The binder covered a broad surface on a GrpB family protein from the Parcubacteria group, running from the target's N-terminal segment across several strands to a site framed by loops and helices. All structures and binding outcomes here were computed, and none was measured experimentally.

Target sequence: MKELDKNIKRKYSFSEYDPNWKAQFSSIENFLTNIFGNKATKIEHVGSTSIEGMKAKPLIDVLVAVEKVEAFDKEKQAIVEAGYEWGENYIAPNTLLFFKLGPDGEKLENIHVCEIESAKARQFIIMRDYLRTHPEKARDYSDLKQRNVELYPNDYPAYREAKTAFLNQLELEAYEWFKTIRLDIRI

The starting design was a 66-residue helical minibinder: SEITKEEAIELIEELIELAKEYGNEVGVERLEKALKEHPDDLEKLKRAIRVAVHVYLDDDVRFFLS

Co-folded model of the target and the binder:
């Protein structure tokens, strides 16, 4: 119980938008380009740190979009040797997740390898692009996160749970927006 | 002080029960496998804990907006 609480109810970092997040993504992008080469159709900065002005945990989310998920044994080995951990086949057989922890045990980076035509890759891009083009929604989400940090500064699961209803509604809005625009969004 | 093997095993057993409550079948399978295959390997037990905490039981991975 106490050990479970220490590992589950944990402190987490939260900050103003940091322009250095772009540079951190660029370093990860270069690293992954060298590993995946032509197998990566796109390597994208996604998640909250990809949205200028967004308050967030300083956790860089990266999408590696591929035509088809393979075994990727050499790529997995290179990523793990660089200090990441393989999250195994948690989400689906055609998805890979790697994460990197800092010295305090905080998650610093997620690398998501997804097929370019997958629902997951589309969700990453649509949510990012919706928030990038709707500053009022980005501000609303940023303010919600700030309030949740103030309510739950030492309880990461409570912080996350308190934003779930907003995120569910935001997703519905983002997909409806995507249907009404005439952009040809390629993953 | 550093977690002992006995404490790591107990924590994994608790994480298994939490994963069952969440309906996370992959998390249960992977944590049970770690206990079966590596009961005396503290570093592998600690890795299983980190994956459970940061992947299986971290819903931010599912919503993609931290």
């Amino acid at each position: 119980m106490k050990e479970l609480d220490k590992n589950i109810k944990r402190k987490y970092s939260f900050s103003e938008y940091d322009p250095n997040w772009k540079a951190q993504f660029s370093s990860i992008e270069n690293f992954l380009t060298n590993i995946f080469g032509n197998k990566a159709t796109k390597i994208e900065h996604v998640g909250s740190t990809s949205i200028e002005g967004m308050k967030a945990k300083p956790l860089i989310d990266v999408l590696v979009a591929v035509e088809k998920v393979e075994a990727f044994d050499k790529e997995k080995q290179a990523i793990v040797e660089a200090g990441y951990e393989w999250g195994e086949n948690y989400i689906a057989p055609n998805t890979l997740l790697f994460f990197k922890l800092g010295p305090d045990g905080e998650k610093l980076e997620n690398i998501h390898v997804c097929e370019i035509e997958s629902a997951k890759a589309r969700q990453f891009i649509i949510m990012r692009d919706y928030l990038r083009t709707h500053p009022e929604k980005a501000r609303d989400y940023s303010d919600l996160k700030q309030r949740n940090v103030e309510l739950y500064p030492n309880d990461y699961p409570a912080y996350r749970e308190a934003k779930t209803a907003f995120l569910n509604q935001l997703e519905l809005e983002a997909y409806e927006w995507f249907k009404t625009i005439r952009l040809d969004i390629r993953i | 002080s550093e977690i002992t093997k006995e404490e790591a095993i107990e924590l994994i057993e608790e994480l298994i029960e939490l994963a069952k409550e969440y309906g996370n079948e992959v998390g249960v399978e992977r944590l049970e496998k770690a206990l079966k295959e590596h009961p005396d390997d503290l570093e592998k037990l600690k890795r299983a804990i980190r994956v459970a905490v940061h992947v299986y039981l971290d819903d931010d991975v599912r919503f993609f907006l931290s």

Each variant was built on the current lead, initially the starting design, and compared with it. Substitutions always refer to the binder.

## Variant 1: I49S

I49, in the binder's third helix, only grazed target N7. The predicted effect of I49S on binding was negligible. Serine made no steady contact, suggesting that this position contributed little, and the substitution was not kept.

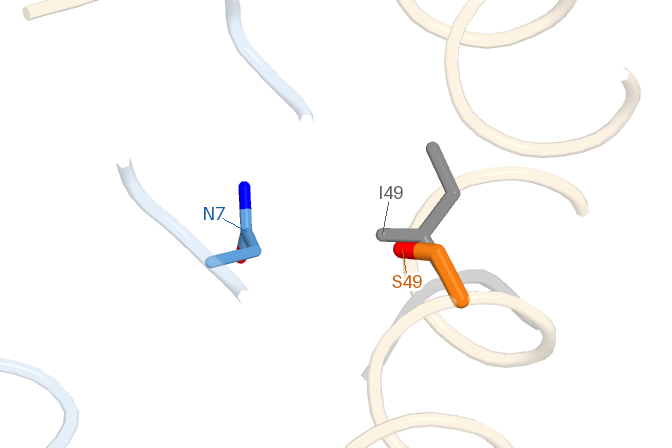
I49S beside target N7, with the old side chain in gray, the new one in orange and target residues in blue. Each close-up shows one of several predicted models, with close polar atoms joined by dashes; the text goes by what most predictions agree on, which may be fewer bonds.

## Variant 2: R50G/F63V

R50, in the third helix, formed a salt bridge with target E85 and rested against L101. F63, in the fourth, lay against target L167 and N168. R50G/F63V was a large predicted loss for binding and was dropped. The variant could not be placed on the target with confidence. Losing the charge pair, shrinking the aromatic side chain or loosening a helix with glycine could each have been responsible.

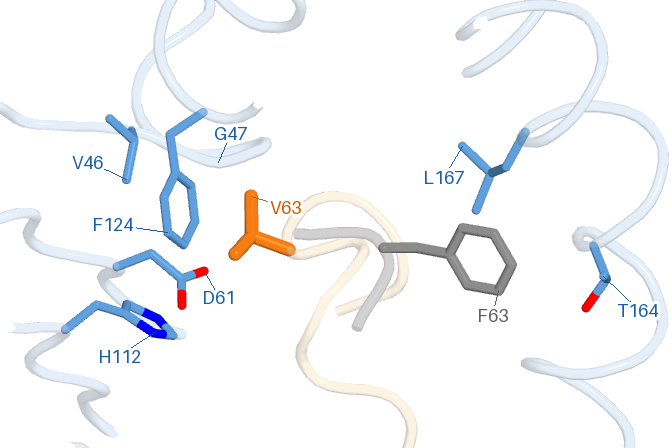
F63V laid onto the earlier design's pose, near target F124, T164 and L167.

## Variant 3: R62K/S66H

R62, in the fourth helix, brushed target Y90 and Q123, while the C-terminal S66 hydrogen-bonded through its backbone to target S48 and Y159. With R62K/S66H applied, binding was expected to strengthen, and this variant became the current lead.

H66 kept those backbone bonds, packed against target K57 and L59, and hydrogen-bonded to target D61. K62 bonded to target N168 and, through its backbone, to K120 and Q123. Histidine plausibly filled space that serine left open, although either substitution could have supplied the gain.

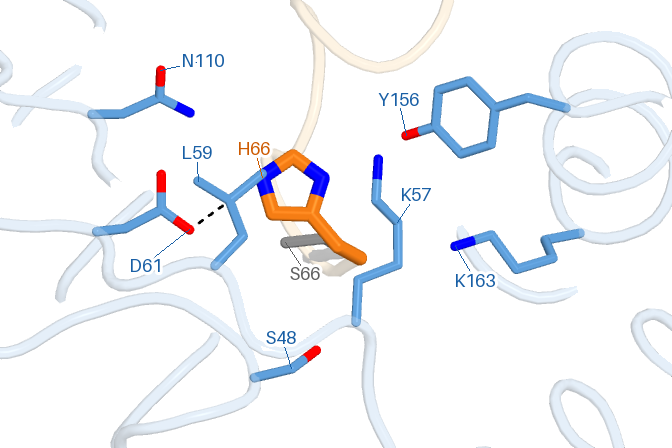
S66H among target S48, K57, L59 and D61.

## Variant 4: Y22K/F64P

Y22, in the first helix, had no steady target contact. F64, in the C-terminal loop, lay against target I91, H112 and F124. The Y22K/F64P variant gained predicted affinity, and both substitutions were carried forward. K22 made no steady contact either, and P64 retained only the packing against F124. The contacts did not explain the improvement, which could not be assigned to one position.

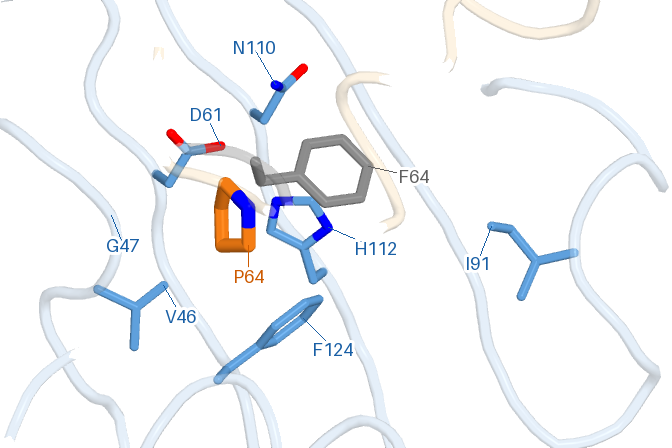
F64P near target I91, H112 and F124.

## Variant 5: K62L/L65M

K62 hydrogen-bonded to target N168. L65, in the C-terminal loop, sat among target G47, M127, L131, Y141 and L167, with backbone bonds to Y141 and K163. The K62L/L65M change decreased predicted affinity and was discarded.

L62 packed against target I91 and made a backbone bond to K120, but lacked the N168 bond. M65 kept most of leucine's contacts but lost M127. Either the missing polar group or a poorer fit of flexible methionine in this largely hydrophobic pocket may have mattered.

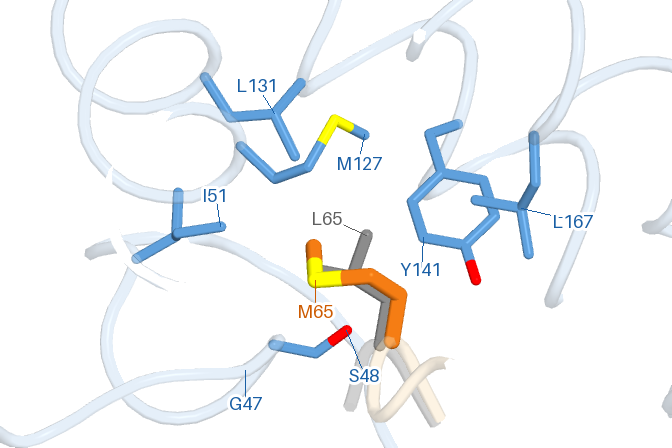
L65M among target G47, M127, L131, Y141 and L167.

## Variant 6: P64G

P64 rested against target F124. The binder with P64G was a stronger predicted hit than the current lead and replaced it. G64 formed a backbone-to-backbone hydrogen bond with target S48, and binder D60 regained a salt bridge with target K163, though some nearby hydrogen bonds disappeared. Glycine has the amide hydrogen that proline lacks and allows more backbone conformations, which probably let the tail settle against the target.

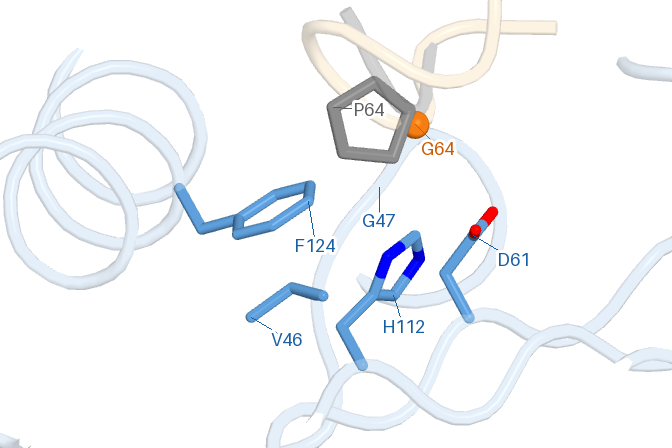
P64G near target V46, G47, H112 and F124.

## Variant 7: G64F/H66S

G64F/H66S restored two starting residues. G64 had bonded to the backbone of target S48, while H66 had packed against target K57 and L59 and bonded to D61 and N110, among others. The pair was predicted to be unfavorable for binding and was not kept.

F64 again met target I91, H112 and F124 but lacked glycine's S48 bond. S66 lost the target's L59, D61 and N110 contacts, along with a backbone bond to K145. The tail's polar contacts seemed to be worth more than the restored aromatic packing, though the two effects were not separated.

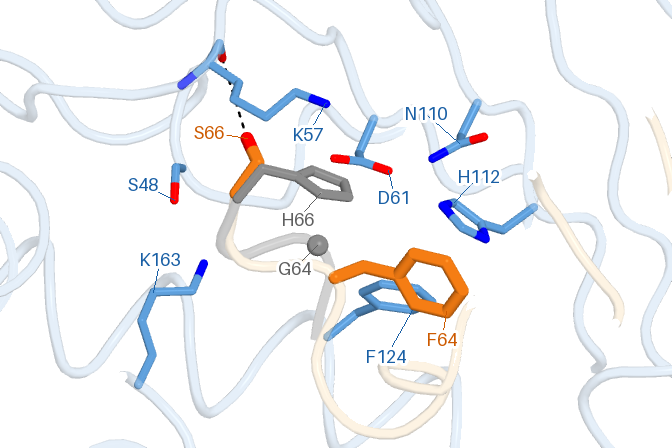
G64F/H66S near target S48, K57, D61, H112 and F124.

## Variant 8: L18E

L18, in the first helix, made only marginal contact with target L4. L18E was a predicted gain for binding and became the current lead. E18 formed a salt bridge with target K9, so a complementary charge apparently served better than a little-used hydrophobic side chain. Packing also shifted: binder I3 and K46 met target L4, while binder L11 lost its contacts there.

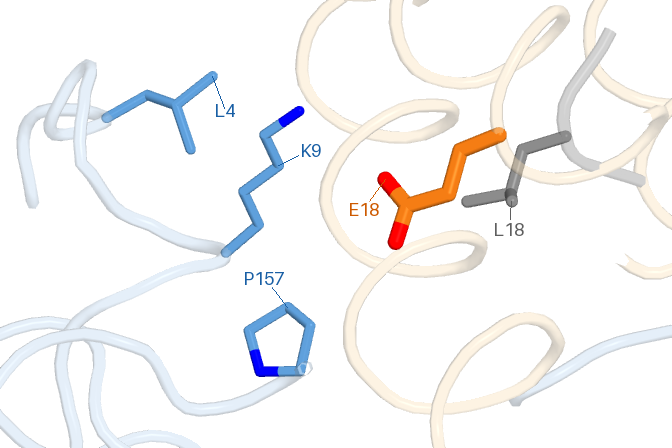
L18E near target L4, K9 and P157.

## Variant 9: D60I/H66L

D60, in the fourth helix, hydrogen-bonded to target Y156, packed against R160 and paired with K163. H66 bonded to target S48, K145 and D61 and lay against K57 and L59. With D60I/H66L applied, binding was expected to weaken sharply, and the current lead stayed.

I60 only skimmed a different set of target residues, and L66 held on through backbone bonds to target S48 and K163. Neither side chain can form hydrogen bonds, which probably unsettled this end of the binder, although their separate costs remained unknown.

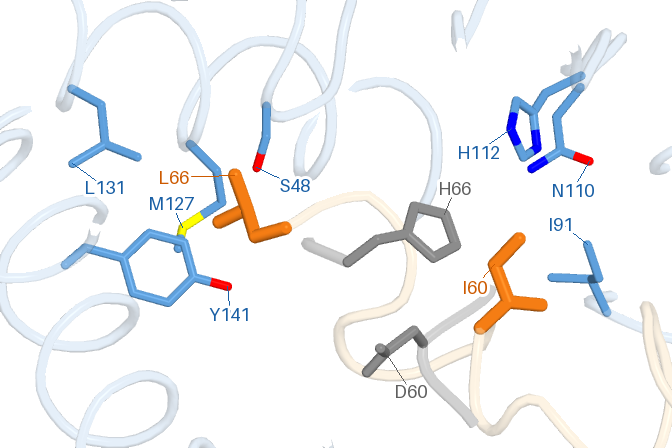
D60I/H66L near target S48, N110, H112 and Y141, with the old binder laid onto the new pose.

## Variant 10: R47L

R47, in the third helix, hydrogen-bonded to the backbone of target W86 and formed a salt bridge with E88. The R47L variant lost predicted affinity and was set aside. L47 merely grazed target E85, and binder Y56 lost its bond to the E88 backbone. This acidic loop appeared to need arginine's reach and positive charge.

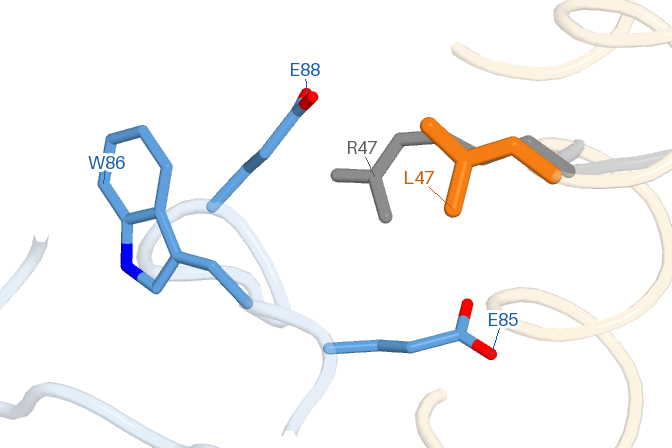
R47L beside target E85, W86 and E88.

## Variant 11: D59E

D59, in the fourth helix, lightly touched target R160. The D59E change left predicted affinity about the same and was not adopted. The longer E59 formed a salt bridge with R160 but also approached the negatively charged target E161, so attraction and repulsion may have canceled.

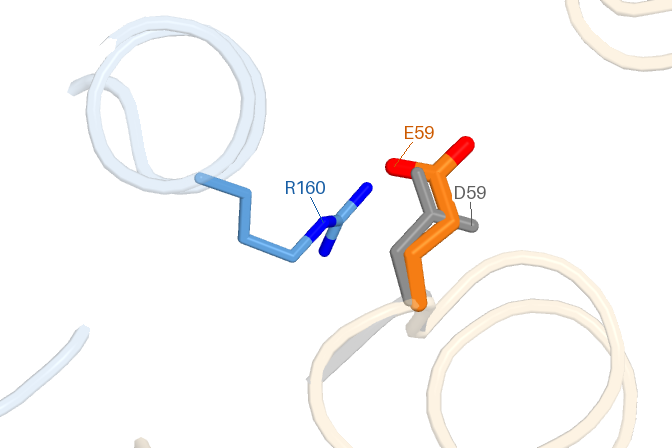
D59E beside target R160.

## Variant 12: E2Y

E2, near the binder's N-terminus, lay against target E3 despite their like charges. The binder with E2Y was predicted to be comparable to the current lead, which was retained. Y2 still touched E3, without the repulsion. That pairing of chain ends had probably cost little.

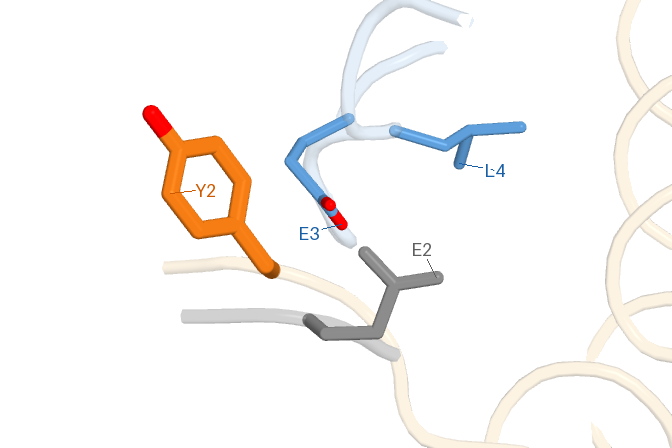
E2Y near target E3 and L4.

## Variant 13: K22M

K22, in the first helix, now sat close to target R160, another positive charge. K22M was computed to be unfavorable for binding and was dropped. M22 made no steady target contact. Removing a like charge might have been expected to help, and the contacts did not account for the result.

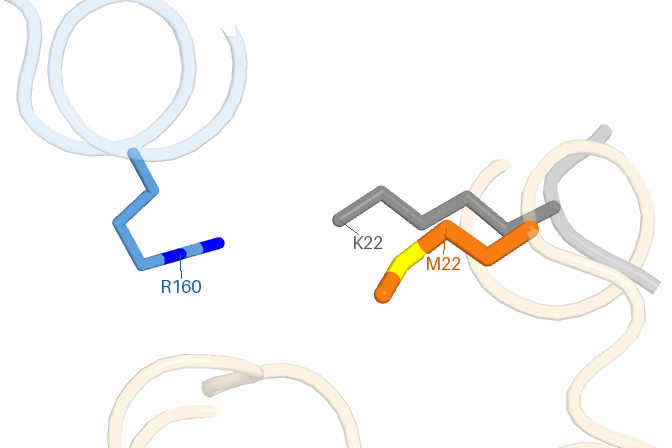
K22M near target R160.

## Variant 14: E18S

E18 formed a salt bridge with target K9. E18S was a predicted loss for binding and was not kept. S18 had no steady contact, and packing on target L4 shifted from binder I3, K46 and I49 back to L11 and E14. Since both leucine and serine fared worse than glutamate, the charge pair was the likely benefit.

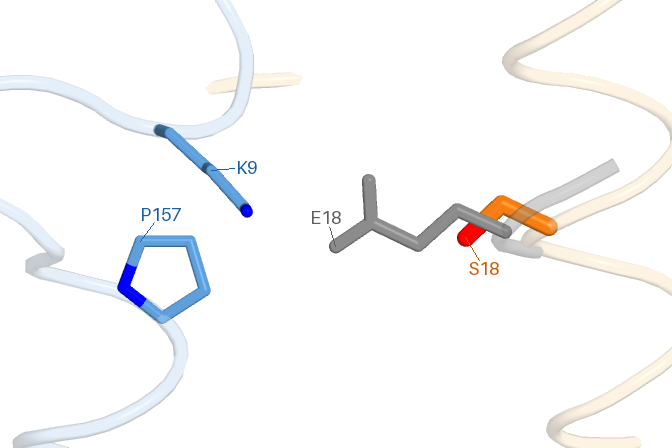
E18S near target K9 and P157.

## Variant 15: L15D/H54I

L15, in the first helix, scarcely reached target K9. H54, in the third, packed against target I8, F99, L101 and K107, and made a backbone bond to K107. With L15D/H54I applied, binding was expected to weaken greatly, and the variant was discarded.

No reliable bound arrangement emerged. Isoleucine may have fitted histidine's site poorly, or aspartate may have disturbed the binder's own helix packing.

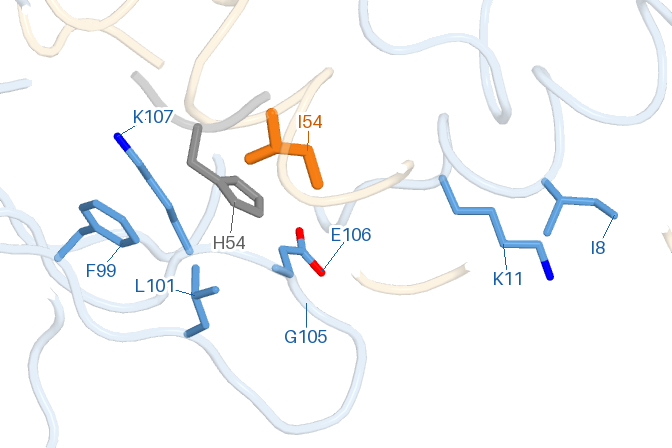
H54I among target I8, F99, L101 and K107.

## The resulting design

The best design was variant 8, carrying L18E/Y22K/R62K/F64G/S66H relative to the start. Its predicted binding was far better than that of the starting design, and its interface was modeled with confidence.

Final sequence: SEITKEEAIELIEELIEEAKEKGNEVGVERLEKALKEHPDDLEKLKRAIRVAVHVYLDDDVKFGLH

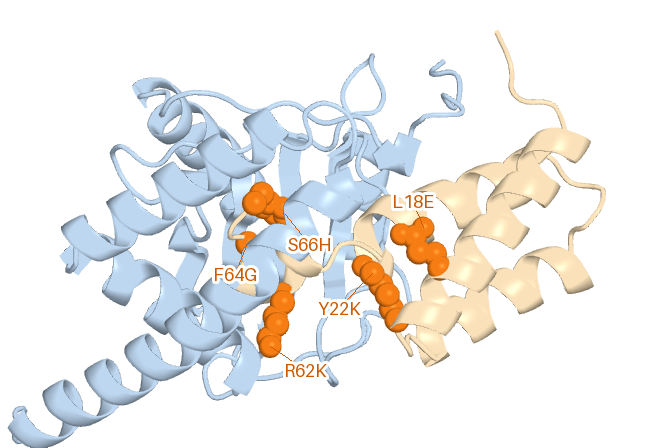
The final complex, with the target in pale blue, the binder in pale orange and side chains that differ from the start as orange spheres.

## What the target wants

Single substitutions gave the clearest guidance. The predictions favored glutamate at binder position 18 for target K9, arginine at 47 for target W86 and E88, and glycine over proline at 64, beside target S48. They also preferred lysine to methionine at 22, for no evident reason.

Paired substitutions gave less certain support to the binder's polar D60, K62 and H66, its hydrophobic F63 and L65, and R50 and H54 facing the target's strands. Binder V51 and V55 also packed against those strands but were never varied.

The predictions argued against replacing well-connected polar residues with hydrophobic ones, or stripping down side chains that carry the interface. The substitutions tried at binder positions 2, 49 and 59 offered little, and a new salt bridge brought no predicted gain where it came with a like charge nearby.